Interviewer: The target is a DUF6883 domain-containing protein from the Microgenomates group, and the chain used here may be just one domain of it.
Target sequence: MYYVVGMKLPNGEVALVSTKKIKNYLLSIEHPVGKLKAKFFNTTGFSQKDAKKLEQLLLKIAAENELTEITSSEYGKKYIIEGTIKSSKGKSVRIQTIWIVETGKTRPRFITAYPV
Starting nanobody, with residues numbered straight along the chain: QVQLVESGGGSVQAGGSLRLSCVASGDISRIKAMGWFRQAPGKEREGVAALDTGDGTTYYADSVKGRFTVSLDNAKNTVYLQMNSLKPEDTALYYCAADRHRVFIGDEPSAYDYWGQGTQVTVSA

Co-folded model of the target and the binder:
């Protein structure tokens, strides 16, 4: 029965999401590293002005969805959670979200998201 | 289940060049990003350069931008770091790292799942 027990992000109800990261990295088509992820989110209906809305959708995924993978290193644990999001202007899309709990910390921190 | 082996380190005078290699082996089909970190004595490990293995997007730390180039040879499963115009400040132990998830946001060491043992680069004045 071990494989039928779902696991959620530890402390997911108090996960941290930086609004600046959402706005300036994840939704910014001018960001040198994040621009392709931003292009994806823009085509699904999220622009930079939707940063708070996307933040809330990500927090909901962290609190409610089951993990798909956990990896560990000397720096902490990386948690992978799939979820579905919908903007008011676009279709529902499935994304992977990545959260990290650093060694010595307890609250998960949002790192990035991209299409499945 | 992934092994990373760095090579190419050594000693060089300021202004010189070195090329580091990192060969990936094992279950490499799911590697989504590879990169280089460095750690000087008494300092924290910092990101140097990285490459997304799917779309080729690159990252460079400001301190190395324009001098270092990261590249990938898919046929050999090898990532390279070409280091030109080397400075004494570049002296460090250089680590190769690999990420199975596209966390690729710069110098976030906690995002990398696999690490090499490091190769020493020493740049004398």
């Amino acid at each position: 029965m071990y494989y039928v027990v779902g696991m959620k992000l530890p402390n997911g109800e108090v996960a941290l999401v930086s609004t600046k990261k959402i706005k300036n990295y994840l939704l910014s088509i001018e960001h040198p590293v994040g621009k392709l992820k931003a292009k994806f989110f823009n085509t699904t209906g999220f622009s930079q002005k939707d940063a708070k809305k996307l933040e809330q959708l990500l927090l909901k995924i962290a609190a409610e969805n089951e993990l798909t993978e956990i990896t560990s290193s000397e720096y902490g644990k990386k948690y992978i959670i799939e979820g579905t999001i919908k903007s008011s202007k676009g279709k529902s899309v499935r994304i992977q979200t990545i959260w990290i709990v650093e060694t010595g910390k307890t609250r998960p921190r949002f790192i990035t998201a991209y299409p499945v | 289940q992934v092994q990373l082996v760095e090579s190419g380190g050594g000693s060089v005078q300021a202004g010189g060049s070195l090329r580091l290699s990192c060969v990936a082996s094992g279950d490499i089909s799911r590697i989504k990003a590879m990169g280089w970190f460095r750690q000087a004595p008494g300092k924290e490990r910092e990101g140097v350069a990285a490459l997304d293995t799917g779309d080729g997007t690159t990252y460079y730390a400001d301190s190395v931008k324009g001098r270092f180039t990261v590249s990938l040879d898919n046929a050999k499963n090898t990532v390279y770091l070409q280091m030109n115009s080397l400075k004494p400040e570049d002296t460090a132990l250089y680590y190769c790292a690999a990420d199975r998830h596209r966390v690729f946001i710069g110098d976030e060491p906690s995002a990398y799942d696999y690490w090499g043992q490091g190769t020493q680069v020493t740049v004398s004045a």
Both the complexes and the binding effects discussed here are computed, the effects being predicted by scoring modelled interfaces, and nothing has been measured.

Interviewer: The first variant is D52L/P109A. Summarise its binding consequence for the target.

Designer: Enhanced binding, by prediction, so both substitutions carry forward. D52 sits in CDR2 and has no steady target contact, either as aspartate or as leucine. P109, in CDR3, packs against target Y75, and the smaller alanine still does. The modelled pose shifts, though. Binder F104 now packs on target K37, and binder E108 forms a salt bridge with target K21, while binder H101 loses its contacts with K78 and R102 loses a backbone H-bond to Y114. The benefit may come from this resettling, but the two substitutions arrive together and neither can be credited alone.

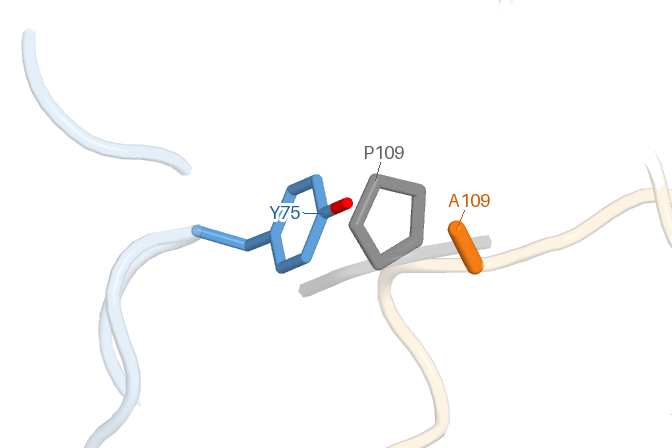
Close-up of P109A, with the old side chain in gray, the new one in orange and target residue Y75 in blue. Here and below, any dashes link polar atoms that lie close in one sampled model; the text counts only contacts that most of the models share.

Interviewer: Next is F104M, in CDR3. Is it true that this substitution would leave binding to the target unaffected?

Designer: No, binding is predicted to rise, and M104 joins the best design so far. F104 packs on target L36 and K37. The methionine keeps K37 and trades L36 for V33. My inference is that a slim, flexible, nonpolar side chain suits this patch, where a hydrophobic valine lies near the long carbon chain of a lysine.

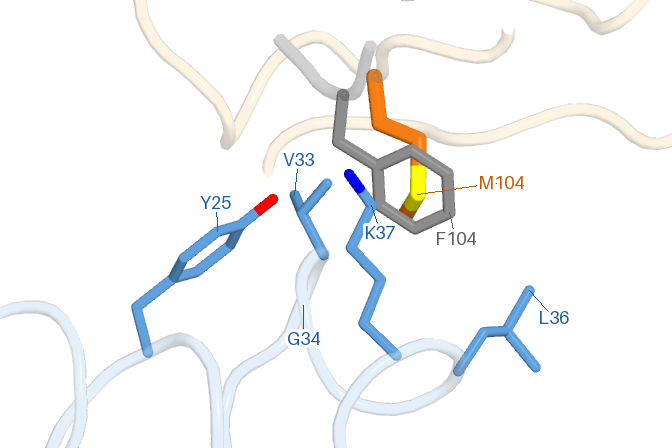
Close-up of F104M beside target residues Y25, V33, G34, L36 and K37.

Interviewer: Take H101W/S110L, both in CDR3. Does this variant compromise recognition of the target?

Designer: Yes, recognition is predicted to be badly compromised, and the best design so far stays as it is. H101 makes an H-bond to target E69 and packs on I80 and I98. W101 packs on all three and on Q96, but the H-bond is gone. L110 keeps the serine's packing on Y75 and adds I100 and E102. The model even gains a salt bridge from binder R30 to E69. So there is more contact and a much weaker prediction, which the contacts don't fully explain. One possible reason is that a bulky, largely nonpolar ring replaces a polar partner for the charged E69. The variant doesn't separate the two substitutions.

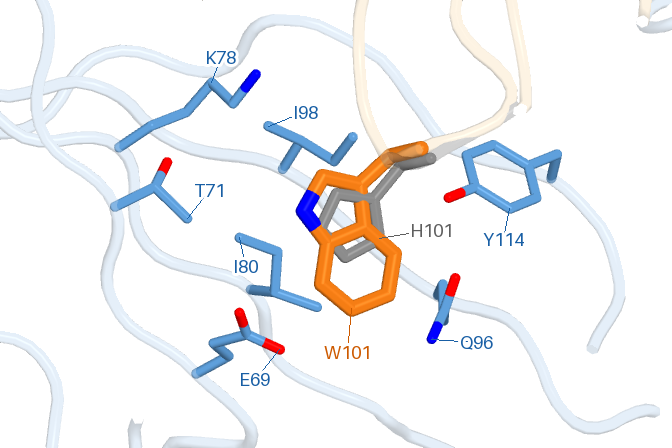
Close-up of H101W with target residues E69, T71, K78, I80, Q96, I98 and Y114.

Interviewer: R102G/M104L changes two more CDR3 positions. True or false: it makes the nanobody a weaker binder of the target.

Designer: True, it is predicted to become far weaker, so R102 and M104 stay. R102 packs on target Y114 and its side chain H-bonds to the backbone of P115. G102 has little more than a glancing contact with K37. L104 still packs on V33 but leaves K37. Nearby, binder I105 loses V33 and D107 loses T112. New contacts from R100 to E69 and from H101 to K78 and Y114 don't make up for it. Glycine has no side chain to replace what arginine does, which probably matters, but the share owed to M104L is unknown.

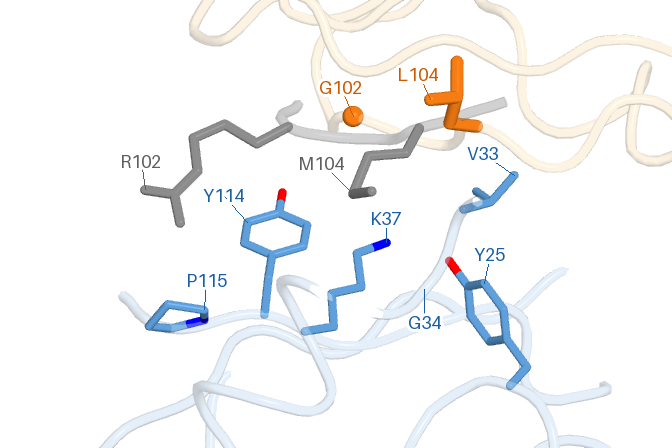
Close-up of R102G and M104L with target residues Y25, V33, G34, K37, Y114 and P115.

Interviewer: Now D107R, also in CDR3. Summarise its binding consequence for the target.

Designer: Sharply reduced binding, according to the prediction. D107 is a busy residue: it makes a salt bridge with target K37, H-bonds to Y25 and T112, and packs on both of those. R107 has no steady target contact. The pose shifts, M104 leaves K37 and I105 leaves V33, while R100 picks up a salt bridge with E69. The likely reason is charge, since the substitution puts a positive side chain where the target presents a positive lysine. D107 is retained.

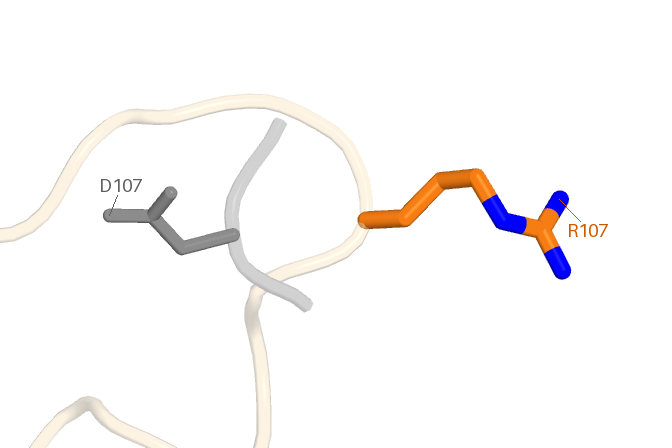
Close-up of D107R, with the old binder laid onto the new pose and no target residue close enough to be drawn.

Interviewer: The neighbouring CDR3 position gives I105Y. Is it true that it would leave binding to the target unaffected?

Designer: No, binding is predicted to drop, so I105 stays. The isoleucine packs on target V33, whereas the tyrosine only grazes it. D107 also loses its packing on Y25, and a new salt bridge between R100 and E69 doesn't compensate. I infer that a compact, nonpolar side chain fits beside this valine better than a large ring carrying a polar hydroxyl.

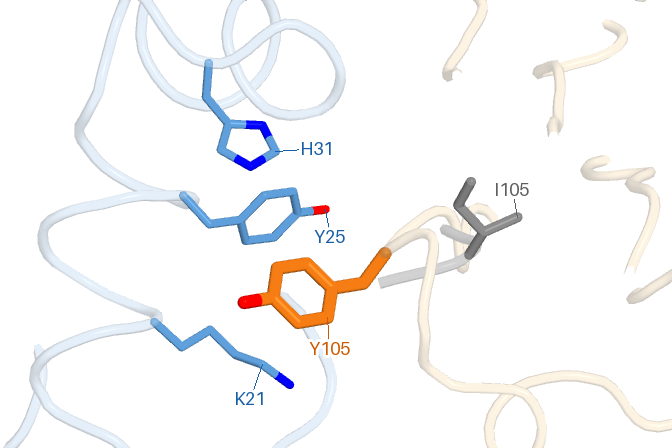
Close-up of I105Y, with the old binder laid onto the new pose, near target residues K21, Y25 and H31.

Interviewer: R102E reverses the charge at a CDR3 position we have met. Does it compromise recognition of the target?

Designer: No, recognition is predicted to be about the same, though with no gain the best design so far keeps R102. The glutamate still packs on target Y114. It loses the arginine side chain's H-bond to the backbone of P115, but its own backbone now H-bonds to K37, and H101 also reaches Y114. Those exchanges may roughly balance, which would suggest that a positive charge is not essential here.

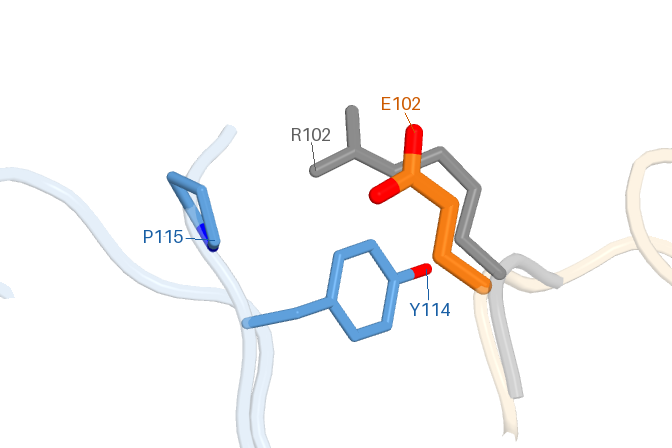
Close-up of R102E with target residues Y114 and P115.

Interviewer: Further along CDR3 comes E108Y. True or false: it makes the nanobody a weaker binder of the target.

Designer: True, it is predicted to become weaker. E108 makes salt bridges with target K21 and R109. Y108 packs on the same two residues, so contact survives but the charge pairing doesn't. A bulky, uncharged side chain seems a poor match for two positively charged neighbours. E108 remains.

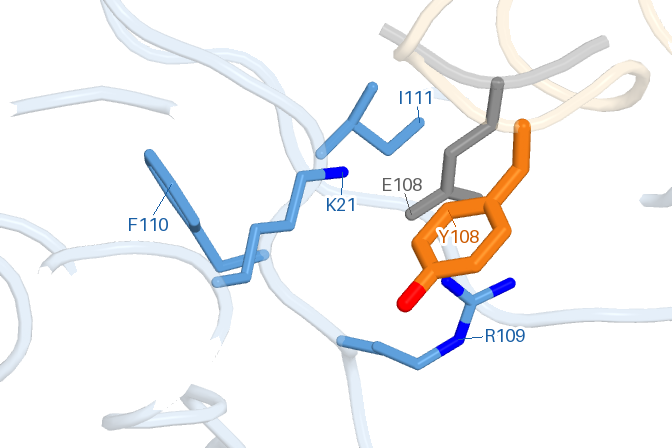
Close-up of E108Y with target residues K21, R109, F110 and I111.

Interviewer: E108I tries an aliphatic side chain at the same place. Summarise its binding consequence for the target.

Designer: Much reduced binding, as predicted. Both salt bridges go, and I108 makes only faint contact with target E102, R109 and I111. Nearby, D107 loses its H-bond to T112. Again, a sizeable nonpolar side chain looks out of place among charged residues. The best design so far is unchanged.

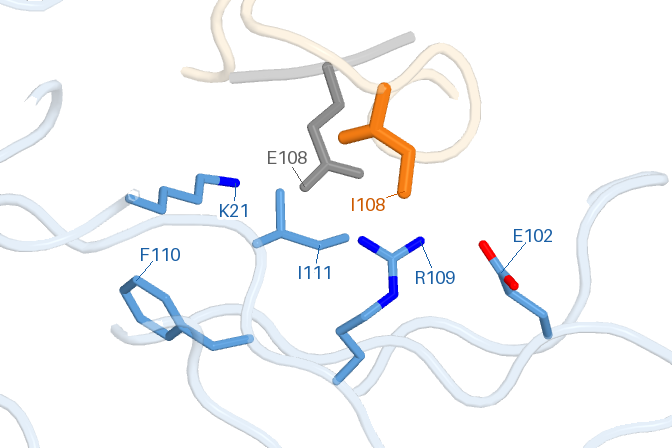
Close-up of E108I with target residues K21, E102, R109, F110 and I111.

Interviewer: D99N/M104L pairs two CDR3 substitutions. Is it true that the variant would leave binding to the target unaffected?

Designer: No, binding is predicted to drop steeply, and neither substitution is kept. D99 forms a salt bridge with target K78, while N99 makes only an H-bond to it. L104 keeps the methionine's packing on V33 and K37. R100 gains a salt bridge with E69, and H101 gains packing on Q96. Losing a negative charge opposite a lysine is a plausible cause, but M104L is present too, so the loss can't be pinned on D99N.

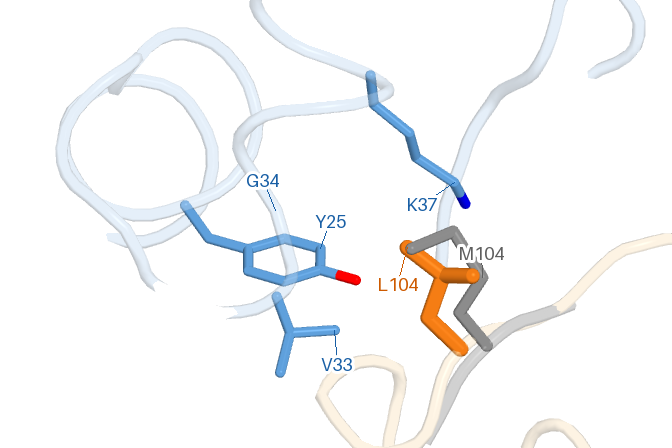
Close-up of M104L with target residues Y25, V33, G34 and K37.

Interviewer: Back to position 108 in CDR3, with E108G. Does it compromise recognition of the target?

Designer: No, recognition is predicted to improve, and G108 becomes part of the best design so far. That is surprising from the contacts alone: the salt bridges with target K21 and R109 disappear, and the glycine makes no steady contact of its own. The contacts don't explain the gain. At most I would infer that those salt bridges are dispensable, and that no side chain is better here than a large uncharged one.

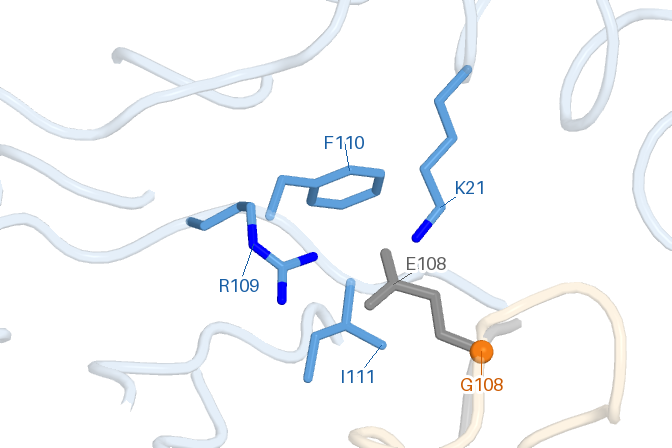
Close-up of E108G with target residues K21, R109, F110 and I111.

Interviewer: With G108 in place, consider R102A in CDR3. True or false: it makes the nanobody a weaker binder of the target.

Designer: True, it is predicted to become weaker, so R102 stays. The alanine still packs on target Y114, and H101 joins it there. What is missing is the H-bond from the arginine side chain to the backbone of P115. Alanine's small, nonpolar side chain can't form one, which may account for the loss.

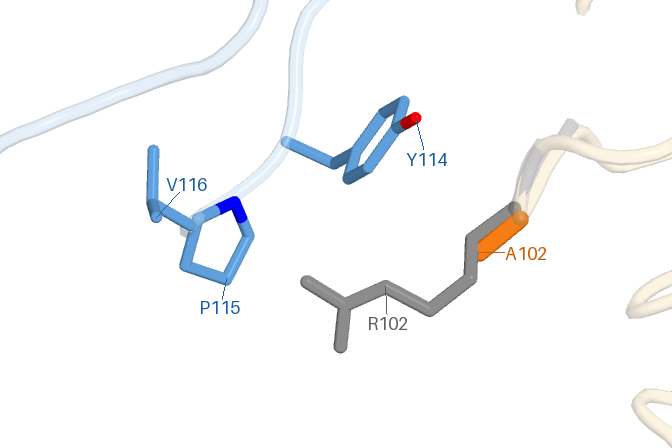
Close-up of R102A with target residues Y114, P115 and V116.

Interviewer: R102L/A111G changes that position along with another in CDR3. Summarise the binding consequence for the target.

Designer: Reduced binding is the prediction. L102 packs on target Y114 and gains backbone H-bonds to K37 and Y114, but its side chain can't H-bond to P115. G111 keeps the backbone H-bond to K78 that A111 makes. Elsewhere, D62 no longer packs on P32, and D107 loses its backbone H-bond to Y25. The missing polar contact at 102 may contribute, but the pair isn't separated. Both original residues remain.

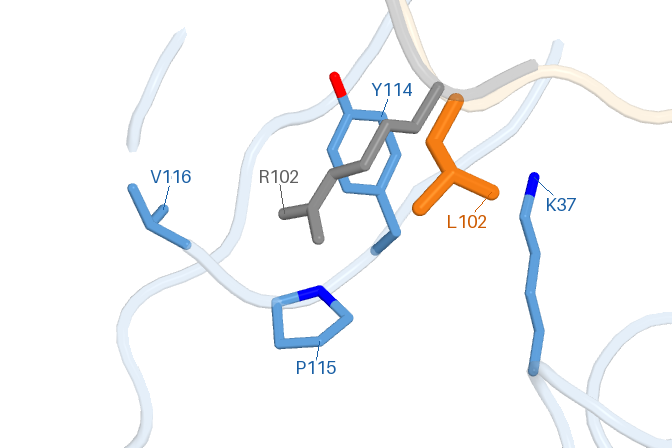
Close-up of R102L with target residues K37, Y114, P115 and V116.

Interviewer: R102S puts a small polar residue there. Is it true that it would leave binding to the target unaffected?

Designer: No, binding is predicted to fall a long way. The pose shifts, and S102 H-bonds to target K37 through both backbone and side chain, but contact with Y114 and P115 is lost. R45, in the framework, swaps its salt bridge with E74 for packing on Y75. D62 also leaves P32. Serine is polar but short, so it may be unable to stand in for arginine. R102 is retained.

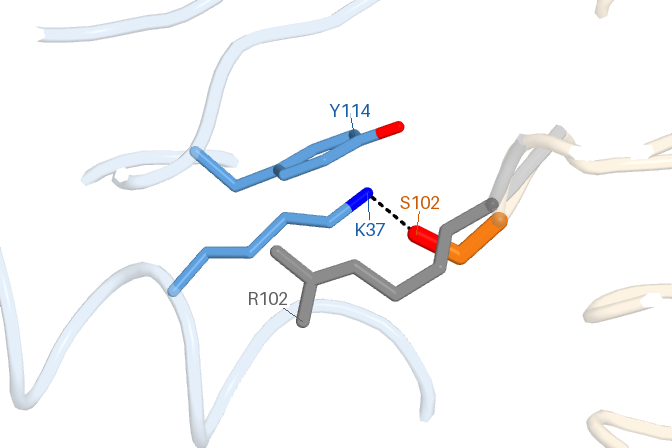
Close-up of R102S, with the old binder laid onto the new pose, near target residues K37 and Y114.

Interviewer: And R102V, at the same CDR3 position? Does it compromise recognition of the target?

Designer: Yes, recognition is predicted to be severely compromised. V102 packs on target K37 and H-bonds to it through its backbone, leaving Y114 and P115. The pose moves, and H101 loses its H-bond to E69. D107 gains a salt bridge with K21, yet the prediction is still poor. A short, nonpolar side chain probably can't replace the arginine's mix of packing and polar contact. R102 stays.

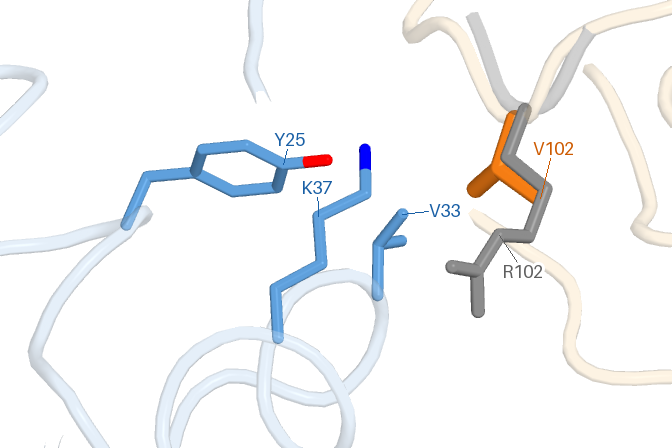
Close-up of R102V, with the old binder laid onto the new pose, near target residues Y25, V33 and K37.

Interviewer: G106L adds a side chain where CDR3 has a glycine. True or false: it makes the nanobody a weaker binder of the target.

Designer: True, it is predicted to become weaker. G106 only brushes target Y25 and V33, while L106 packs on both and on H31. But neighbouring D107 loses its backbone H-bonds to K21 and Y25. The added bulk may disturb that neighbour, at a cost greater than the new packing repays. G106 remains.

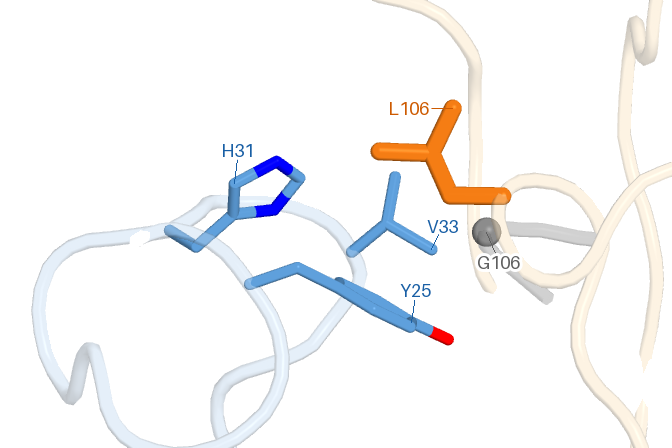
Close-up of G106L with target residues Y25, H31 and V33.

Interviewer: G106A is the smaller version. Summarise its binding consequence for the target.

Designer: Reduced binding, again by prediction. A106 packs on target Y25 and V33, and the same two D107 backbone H-bonds vanish. Even a methyl group seems to be more than this spot tolerates, so the glycine is kept.

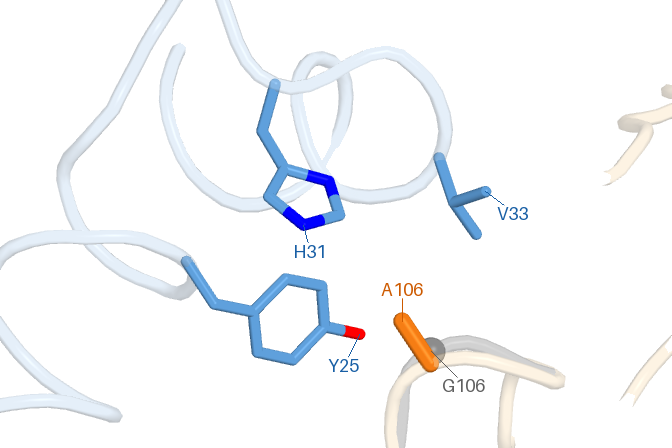
Close-up of G106A with target residues Y25, H31 and V33.

Interviewer: D107T returns to the busy aspartate in CDR3. Is it true that it would leave binding to the target unaffected?

Designer: No, binding is predicted to drop heavily. The salt bridge with target K37 goes, along with the H-bonds to K21, Y25 and T112. T107 packs on I111 instead, and M104 gains contact with Y25. Threonine is uncharged, so it can't pair with the lysine, which is a likely part of the loss. D107 stays.

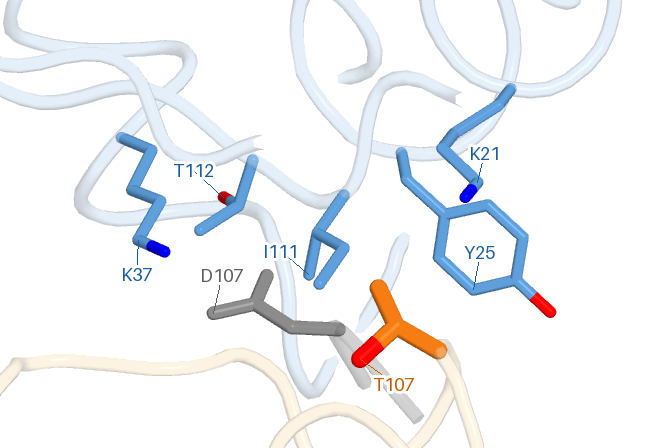
Close-up of D107T with target residues K21, Y25, K37, I111 and T112.

Interviewer: So which design finishes ahead?

Designer: The one carrying D52L, P109A, F104M and E108G, predicted to bind far better than the starting nanobody.
Final sequence: QVQLVESGGGSVQAGGSLRLSCVASGDISRIKAMGWFRQAPGKEREGVAALLTGDGTTYYADSVKGRFTVSLDNAKNTVYLQMNSLKPEDTALYYCAADRHRVMIGDGASAYDYWGQGTQVTVSA

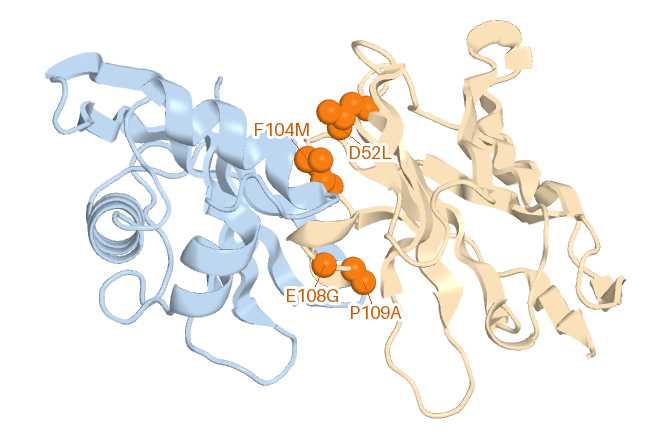
The whole final complex, with the target in pale blue, the nanobody in pale orange and the side chains that differ from the start as orange spheres.

Interviewer: What does this target want from a binder?

Designer: The predictions favor a CDR3 that matches charge and shape closely. Position 107 wants an aspartate facing target K37, Y25 and T112; both replacements tried there are predicted to be far worse. Position 102 favors arginine, against Y114 and P115. Glutamate roughly matched it before E108G came in, while alanine, serine and valine fell short, as did glycine and leucine in paired variants.

For the hydrophobic patch around V33, the predictions favor methionine at 104 over phenylalanine, and isoleucine at 105 over tyrosine. Leucine at 104 appears only in losing pairs, so its own effect is open. Position 106 should stay glycine, and 108 does best as glycine, with tyrosine and isoleucine to be avoided.

More tentatively, keep an aspartate at 99 for K78 and a histidine at 101 for E69, since their replacements were tested only in pairs. And don't judge by contact counts: several weaker variants gain a salt bridge between R100 and E69, while E108G gives up two salt bridges and is still predicted to bind better.